# Antibody mutations against a Theionarchaea nucleotidyl transferase domain

The target is a polymerase nucleotidyl transferase domain-containing protein from unclassified Theionarchaea, possibly just one domain of it: MKKVIQLRKKERKNLLEKAEKYLEKLKKRIGPLSGVVFGSVSRGDFNDASDIDIVVITEELPAHPVRRLEVLLTPWVPGIDPKGYTLSEFEQLKQKGNPFVQLVLEEGIVLIDEIGIFKNE

The starting antibody Fv, numbered sequentially along each chain: VH: EVQLVESGGGVVQPGRSLRLSCAASGFTFSKYQMHWVRQAPGRGLEWVAVISRYRGRTHYVDSVKGRFTISRDNSKNTLYLQMNSLRAEDTAVYFCASRKTRRQQLNDYWGQGTLVTVSS VL: DIQMTQSPSSLSASVGDRVTITCRASQSVGLSLNWYQQKPGKAPNLLIFAADDLASGVPSRFSGSGSGTEFTLTISSLQPEDFAAYYCLQTRRVPLTFGQGTRLEIK

Structure prediction before any mutation:
């Protein structure tokens, strides 16, 4: 029992560290961003096959979905599943009460918030 | 070449106002978040404020909230800091700064600073 | 807000010495910590990005390590041009916060 709980904590920590490293590599390339882990890793119900779901919010991203994904996957890190929003897009979806954005706000683990989206003001 | 040039510093009495400017060149100013950082004489660096590329989001250090306003004019490639109700502890060299990635290389860009002295 | 504490506040050393400067955060900043060098009368220069990534043009004698709440900057063999002030900066969230600085002086 105690060994299994410690192993789960170590596994989650390793996944969050991988996500932090991905976000810092991306930030180095595209500049300031906010990064939030969501989905199974944030809830703690991940398994060995789970991707790390990350929302990336930044000032500028290509509008074309394929070009946007190319930006987010450079650097490519195995097991990272990124979704990118411009700040404008994220705020607009938040204002409209978008269910996915609400889920990210409720469940997400904020790793980086250099843009200040999640600052309590 | 990237240049950031601050201006508008000077000597003022407590309670007065100053407006700092930072003229930017050598990069697409409108693409980048901009910061003000200050350094009191003989003291350490203090981050002051940030503004998003489109003027929609700002953040401040607590000691200046309600007194300082960061703004930008992308058509003039200029960053501003409006400083109201100045206090002695606001005395510092004020730098504008931006982080820019260039050809897979990371660099921060800083101006040379402008001195603000608040004294009686 | 995240408080950053550097140690030592000042340090005297000789050319060729190995120097270590530490930075502690009041709460975890993950890997989101930069190191800066500042020479008198000049703007700061980025040395280390995200705990351990050397910035462009920074000599390999500089290195960074750490994560979470404790970080170190190491200069493996001090050179004359390394006498300066050094600052850590957390970039995990606004407000961004610098450490109070470390002055590195010639012995």
């Amino acid at each position: 029992m105690k060994k299994v709980i410690q192993l789960r904590k170590k596994e989650r920590k390793n996944l969050l560290e991988k996500a932090e490293k991905y976000l810092e590599k991306l930030k180095k390339r595209i500049g300031p961003l906010s990064g939030v882990v969501f989905g199974s890793v944030s809830r703690g119900d991940f398994n060995d096959a789970s991707d790390i779901d990350i929302v990336v919010i930044t000032e500028e991203l290509p509008a074309h979905p394929v070009r946007r994904l190319e930006v987010l996957l450079t650097p490519w890190v195995p097991g990272i599943d990124p979704k990118g929003y411009t700040l404008s897009e994220f705020e607009q979806l938040k204002q409209k009460g978008n269910p996915f954005v609400q889920l990210v706000l409720e469940e997400g683990i904020v790793l980086i918030d250099e843009i200040g989206i999640f600052k309590n003001e | 070449e990237v240049q950031l040039v601050e201006s508008g510093g000077g000597v003022v009495q407590p309670g007065r106002s100053l407006r700092l400017s930072c003229a930017a060149s050598g990069f697409t100013f409108s693409k980048y978040q901009m910061h003000w950082v200050r350094q009191a004489p003989g003291r350490g660096l203090e981050w002051v404020a940030v503004i998003s590329r489109y003027r929609g989001r700002t953040h401040y250090v607590d000691s200046v909230k309600g007194r300082f306003t960061i703004s930008r004019d992308n058509s003039k490639n200029t960053l501003y800091l409006q400083m109201n109700s100045l206090r002695a502890e606001d005395t510092a060299v004020y730098f504008c700064a931006s982080r820019k990635t260039r050809r897979q290389q990371l660099n921060d860009y800083w101006g040379q600073g402008t001195l603000v002295t608040v004294s009686s | 807000d995240i408080q950053m504490t550097q140690s030592p506040s000042s340090l005297s050393a000789s050319v060729g010495d190995r120097v270590t400067i530490t930075c502690r955060a009041s709460q975890s900043v993950g890997l989101s910590l930069n190191w800066y060098q500042q020479k008198p009368g000049k703007a700061p220069n980025l040395l280390i990005f995200a705990a351990d990534d050397l910035a462009s043009g920074v000599p390999s004698r500089f290195s960074g390590s750490g994560s979470g709440t404790e970080f170190t900057l190491t200069i493996s063999s001090l050179q004359p041009e390394d006498f300066a002030a050094y600052y850590c900066l957390q970039t995990r969230r606004v407000p961004l916060t610098f450490g109070q600085g470390t002055r590195l002086e010639i012995k």

All structures and binding effects described here are computed predictions, and none has been measured.

## CDR-H3 and the light chain at the target helix

What do heavy R99T and T101I do?

The mutant is far inferior to the starting design by the score, and no binding pose is reliably predicted. In the original CDR-H3, Arg99 forms a salt bridge with target Glu114, and Thr101 hydrogen-bonds to the backbone of target Lys28. Threonine lacks arginine's charge and isoleucine has no hydroxyl, so either loss could matter.

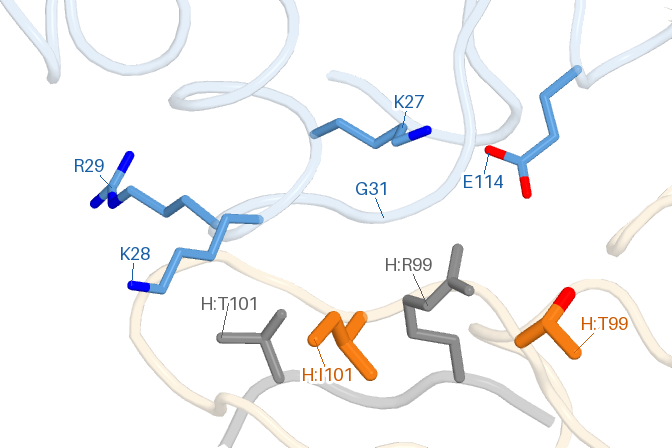
Heavy R99T and T101I overlaid on the earlier pose near target Lys27, Lys28, Arg29 and Glu114, with old side chains gray, new ones orange and target residues blue. The close-ups each come from a single predicted structure, whose polar contacts are dashed; the description keeps to bonds found in a majority of the models.

How do light S32P, F49R and T91S fare?

By the score they are far inferior, with no dependable pose. Light Ser32 and Thr91 normally hydrogen-bond to target Glu24 and Lys27, while framework Phe49 rests against target Lys27 and Lys28. Proline cannot donate a hydrogen bond, and arginine beside those lysines may be repelled.

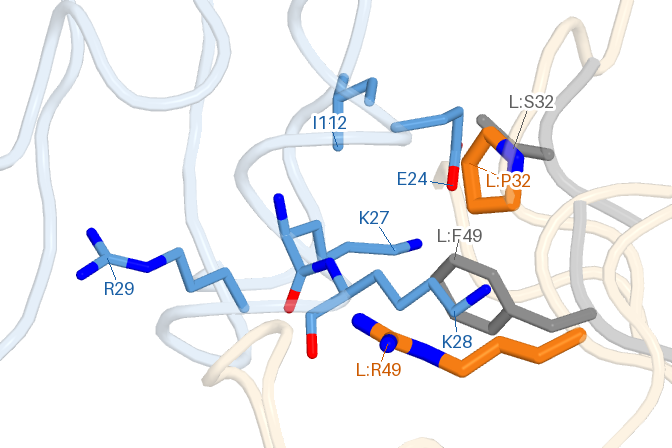
Light F49R and S32P overlaid on the earlier pose beside target Glu24, Lys27 and Lys28.

What comes of heavy R99D with light D52L?

This mutant is also far inferior by the score, and its placement is uncertain. Light Asp52 in CDR-L2 has no stable contact to lose. Suspicion falls on heavy Asp99, which would replace the salt bridge to target Glu114 with two facing negative charges.

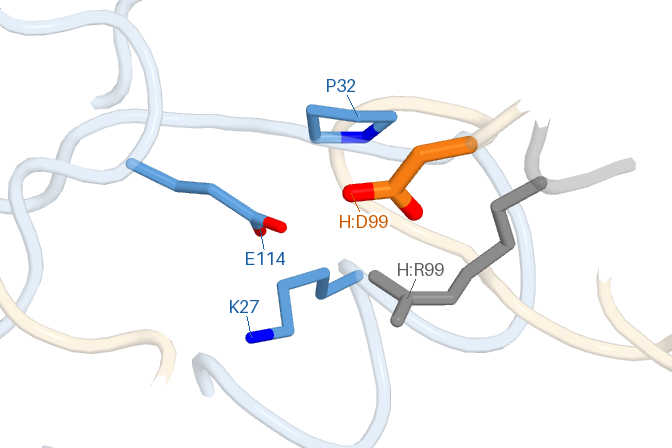
Heavy R99D overlaid on the earlier pose near target Lys27, Pro32 and Glu114.

What about heavy R103D and Q104N?

The pair is superior by the score and becomes the working design. Neither original CDR-H3 residue holds a steady contact. Afterward, heavy Asp103 only grazes target Arg29 and heavy Asn104 stays free. An acid may suit this basic end of the helix, but the contacts explain little.

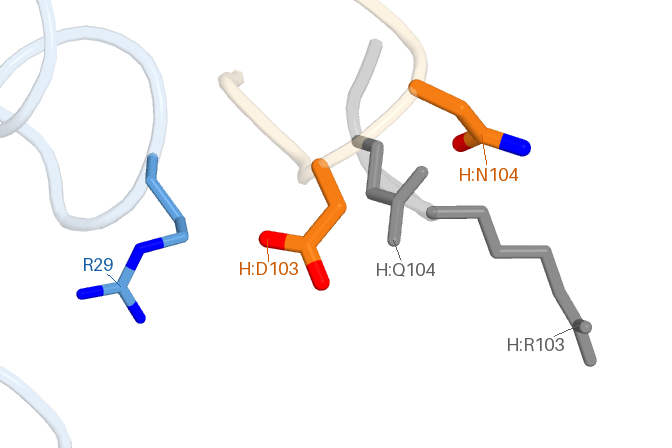
Heavy R103D and Q104N near target Arg29.

## CDR-H2 and its partners across the interface

How does the working design take heavy S52E and L106D with light S32E?

The result is far inferior by the score, and the model cannot settle on a pose. Heavy Ser52 lies just within reach of target Glu59, and light Ser32 bonds to target Glu24, so both new glutamates risk repulsion. Heavy Leu106 also gives up the hydrophobic side chain that lies against target Lys28.

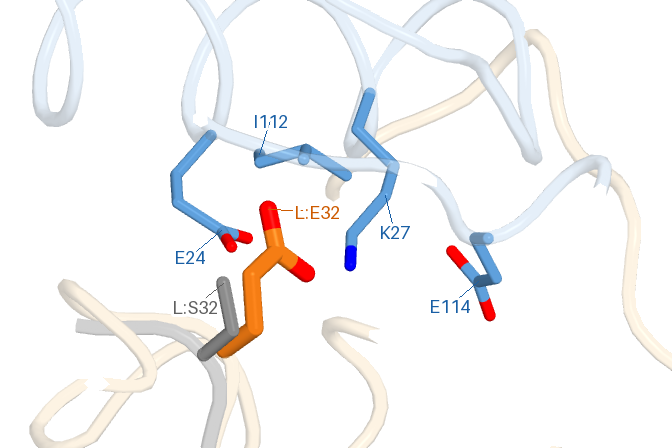
Light S32E overlaid on the earlier pose near target Glu24, Lys27 and Glu114.

What happens with heavy R53Q, heavy L106G and light R92K?

The score marks the mutant as far inferior, and no trustworthy pose emerges. Glutamine cannot keep heavy Arg53's salt bridge to target Glu59, and glycine removes the packing on target Lys28. Light Arg92, in CDR-L3, pairs with target Glu20 and bonds to the target's Leu111–Asp113 strand. Lysine keeps the charge but may not reproduce that network.

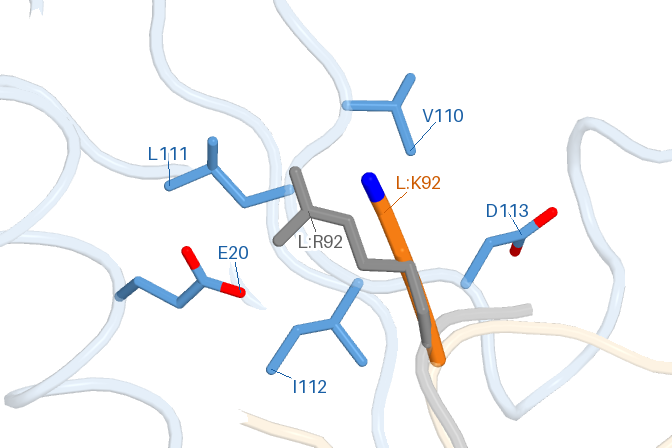
Light R92K beside target Glu20, Leu111, Ile112 and Asp113.

Where do heavy Y54N, light D53E and light V94I lead?

They give a mutant far inferior by the score, with no reliable placement. Heavy Tyr54 only brushes target Glu59 and Ser88, and light Val94 lightly touches target Asp113, Glu114 and Gly116. Light Asp53 has a salt bridge to target Lys28 that glutamate could in principle keep. These contacts do not account for so large a drop.

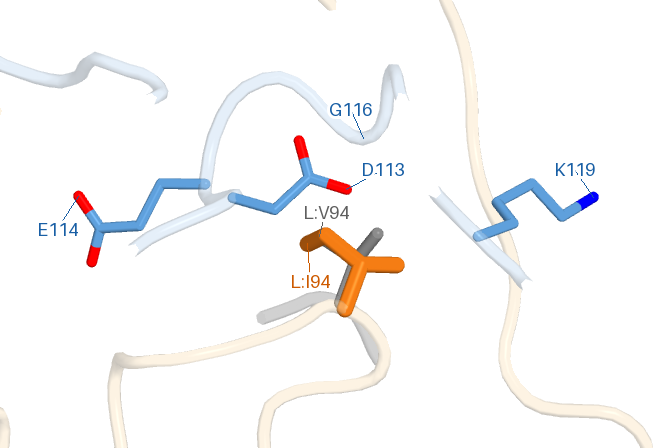
Light V94I near target Asp113, Glu114, Gly116 and Lys119.

What is the effect of heavy Q33R, R53L and R57N?

Superior by the score, this mutant takes over as the working design. In CDR-H1, Gln33 merely rests on target Pro32. Arg33 keeps that contact, adds a salt bridge to target Glu59, hydrogen-bonds to the backbone of target Glu114 and packs on target Ile115.

Heavy Leu53 gives up arginine's bonds to target Glu59 but lies against it and Glu60, while heavy Asn57 stays on target Leu87. Heavy Lys31 gains a salt bridge to target Glu60. The new arginine plausibly helps by linking two target loops, though no mutant tests it alone.

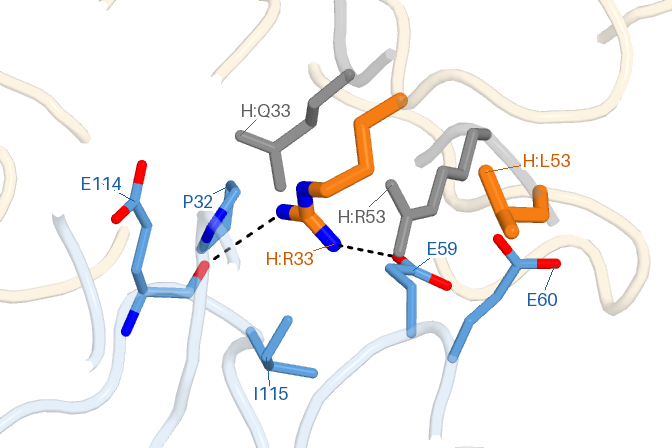
Heavy Q33R and R53L among target Pro32, Glu59, Glu60, Glu114 and Ile115.

## CDR-H1, CDR-L1 and CDR-L3

What follows from heavy K31T with light L31A and R93Q?

The combination is superior by the score and is carried forward. Heavy Thr31 loses lysine's salt bridge to target Glu60, but heavy Lys100 forms one instead. Light Ala31 keeps leucine's packing and backbone bond with target Glu24, and light Gln93 lies on target Asp113 as arginine does. Heavy Asp103 and Asn104 gain backbone hydrogen bonds with target Arg29 and Lys28, so the benefit may come from a better-seated CDR-H3.

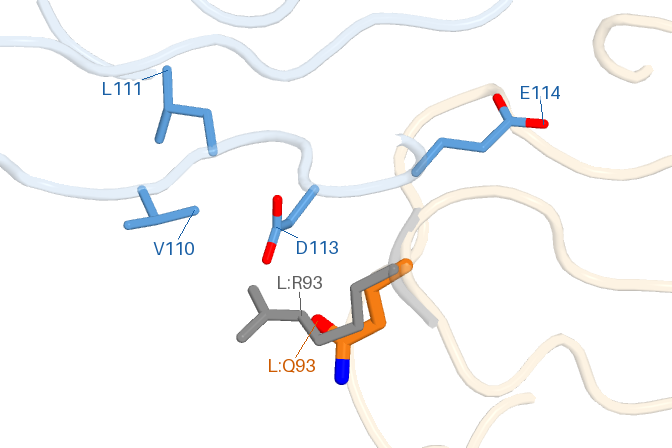
Light R93Q beside target Leu111, Asp113 and Glu114.

How do heavy R33I, K100R and N104S compare?

By the score, the mutant is far inferior to the working design. Heavy Ile33 makes a backbone bond to target Glu59 and packs on target Leu87 and Ile115, but loses the salt bridge and the bond to target Glu114. Heavy Arg100 does not keep the bridge to target Glu60, and heavy Ser104 loses the backbone bond to target Lys28. Heavy Leu53 also leaves the target's two glutamates, suggesting that the antibody shifts once these anchors go.

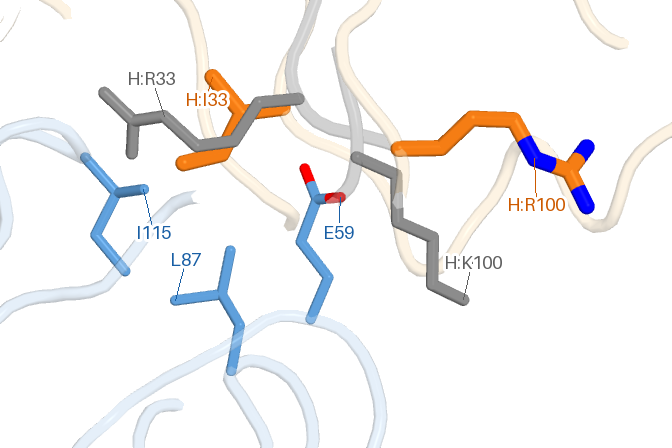
Heavy R33I and K100R near target Glu59, Leu87 and Ile115, with the earlier binder overlaid on the new pose.

What do heavy D108E, light A55Q and light T91D change?

The score is about level, so the working design stays. Heavy position 108 and light position 55 make no lasting contact before or after. Light Asp91 turns threonine's side-chain hydrogen bond with target Lys27 into a salt bridge, but sits near the like charge of target Glu114. Light Ser32 also loses its bond to target Glu24, and these effects may cancel.

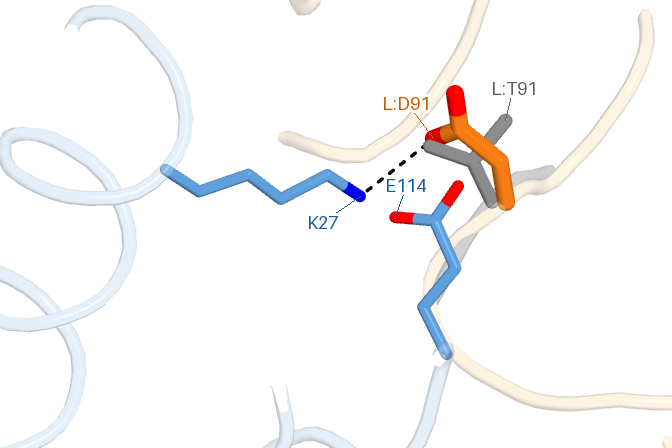
Light T91D near target Lys27 and Glu114.

What if heavy L53R and light Q93R restore two starting arginines?

The mutant is inferior by the score. Both residues sit by target acids, yet neither forms a salt bridge. Heavy Arg53 keeps leucine's contacts with target Glu59 but loses the packing on Glu60, while light Arg93 simply lies on target Asp113. Heavy Asn104 loses its backbone bond to target Lys28. The added charge seems to bring nothing to offset these losses.

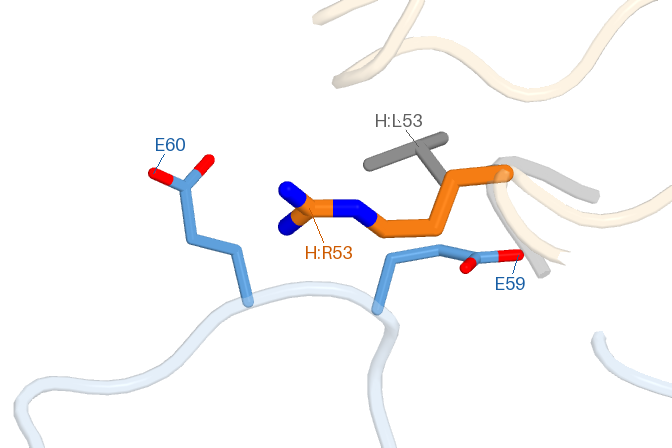
Heavy L53R beside target Glu59 and Glu60.

How does light A31L combine with light T91D?

The two are roughly even with the working design by the score and are not kept. Light Leu31 makes the same contacts with target Glu24 as alanine, suggesting that size matters little there. Light Asp91 again trades attraction to target Lys27 against closeness to target Glu114, and heavy Lys100 loses its bridge to target Glu60.

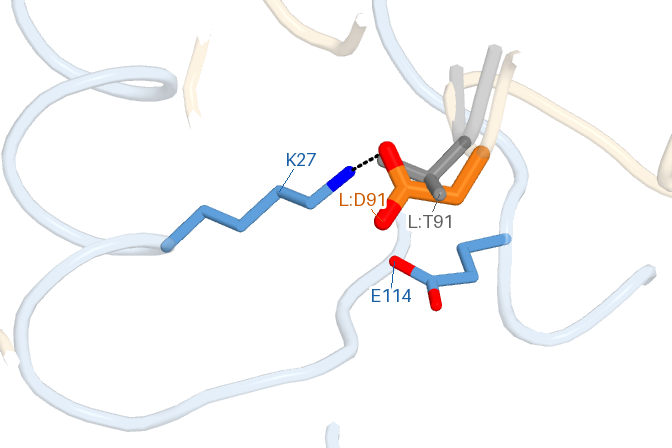
Light T91D with target Lys27 and Glu114.

## CDR-H2 and the light chain's polar contacts

What results from heavy N57P and light S32A?

The score rates this mutant far inferior. Heavy Pro57 still lies on target Leu87, but light Ala32 lacks the hydroxyl that bonds to target Glu24 and Lys27. Backbone bonds from heavy Leu53 to target Glu59 and from heavy Asp103 to target Arg29 also disappear. The missing hydroxyl, a proline-distorted CDR-H2, or both could be responsible.

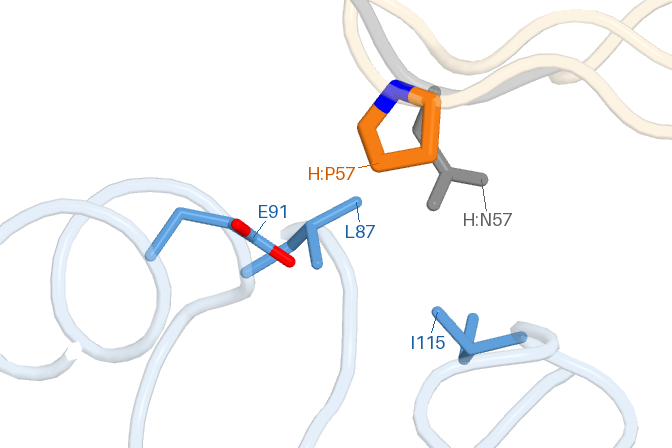
Heavy N57P near target Leu87, Glu91 and Ile115.

What about heavy H59A with light D53Y and R92E?

These are far inferior by the score, and no convincing pose is predicted. Alanine removes heavy His59's hydrogen bond to the backbone of target Ile115, and tyrosine cannot keep light Asp53's salt bridge to target Lys28. Light Arg92 bridges target Glu20 and Glu24 in the working design, so glutamate there would probably be repelled.

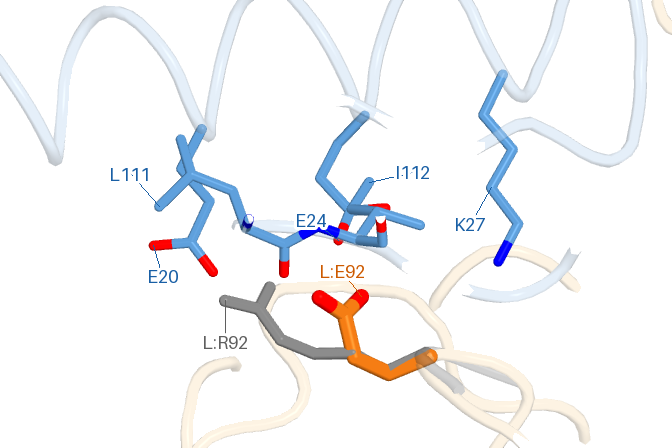
Light R92E overlaid on the earlier pose near target Glu20, Glu24, Lys27 and Leu111.

## The whole interface

The best design carries heavy K31T, Q33R, R53L, R57N, R103D and Q104N with light L31A and R93Q. It is far superior to the start by the score, and its interface is predicted with confidence.

Its sequence is: VH: EVQLVESGGGVVQPGRSLRLSCAASGFTFSTYRMHWVRQAPGRGLEWVAVISLYRGNTHYVDSVKGRFTISRDNSKNTLYLQMNSLRAEDTAVYFCASRKTRDNQLNDYWGQGTLVTVSS VL: DIQMTQSPSSLSASVGDRVTITCRASQSVGASLNWYQQKPGKAPNLLIFAADDLASGVPSRFSGSGSGTEFTLTISSLQPEDFAAYYCLQTRQVPLTFGQGTRLEIK

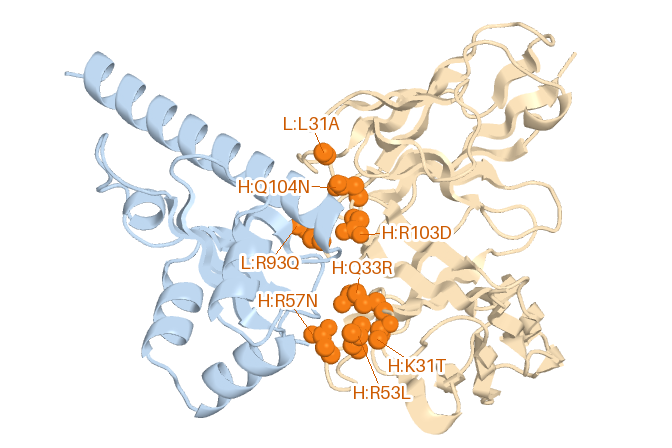
The final complex, with the target pale blue, the binder pale orange and side chains that differ from the start as orange spheres.

What does this target want from a binder?

The predictions favor positive side chains that actually pair with its acids: heavy Arg33 with target Glu59, heavy Arg99 with Glu114, heavy Lys100 with Glu60, and light Arg92 with Glu20 and Glu24. Uncharged residues are favored at heavy 53 and light 93, where restored arginines find no salt bridge.

Along the target helix, the predictions favor a small hydroxyl at light Ser32, a hydrogen-bond partner for target Lys27 at light 91, and a short acid at light Asp53 for target Lys28. Heavy Asp103 and Asn104 add backbone bonds there. Farther along the target, light Arg92 and Val94 make backbone bonds around Asp113, and heavy His59 bonds to Ile115.

Since every mutant combines mutations, each position's share is inferred. The predictions argue against placing acids opposite the target's glutamates without a compensating partner, removing the serine hydroxyl or heavy Leu106's hydrophobic side chain, and assuming that lysine and arginine are interchangeable.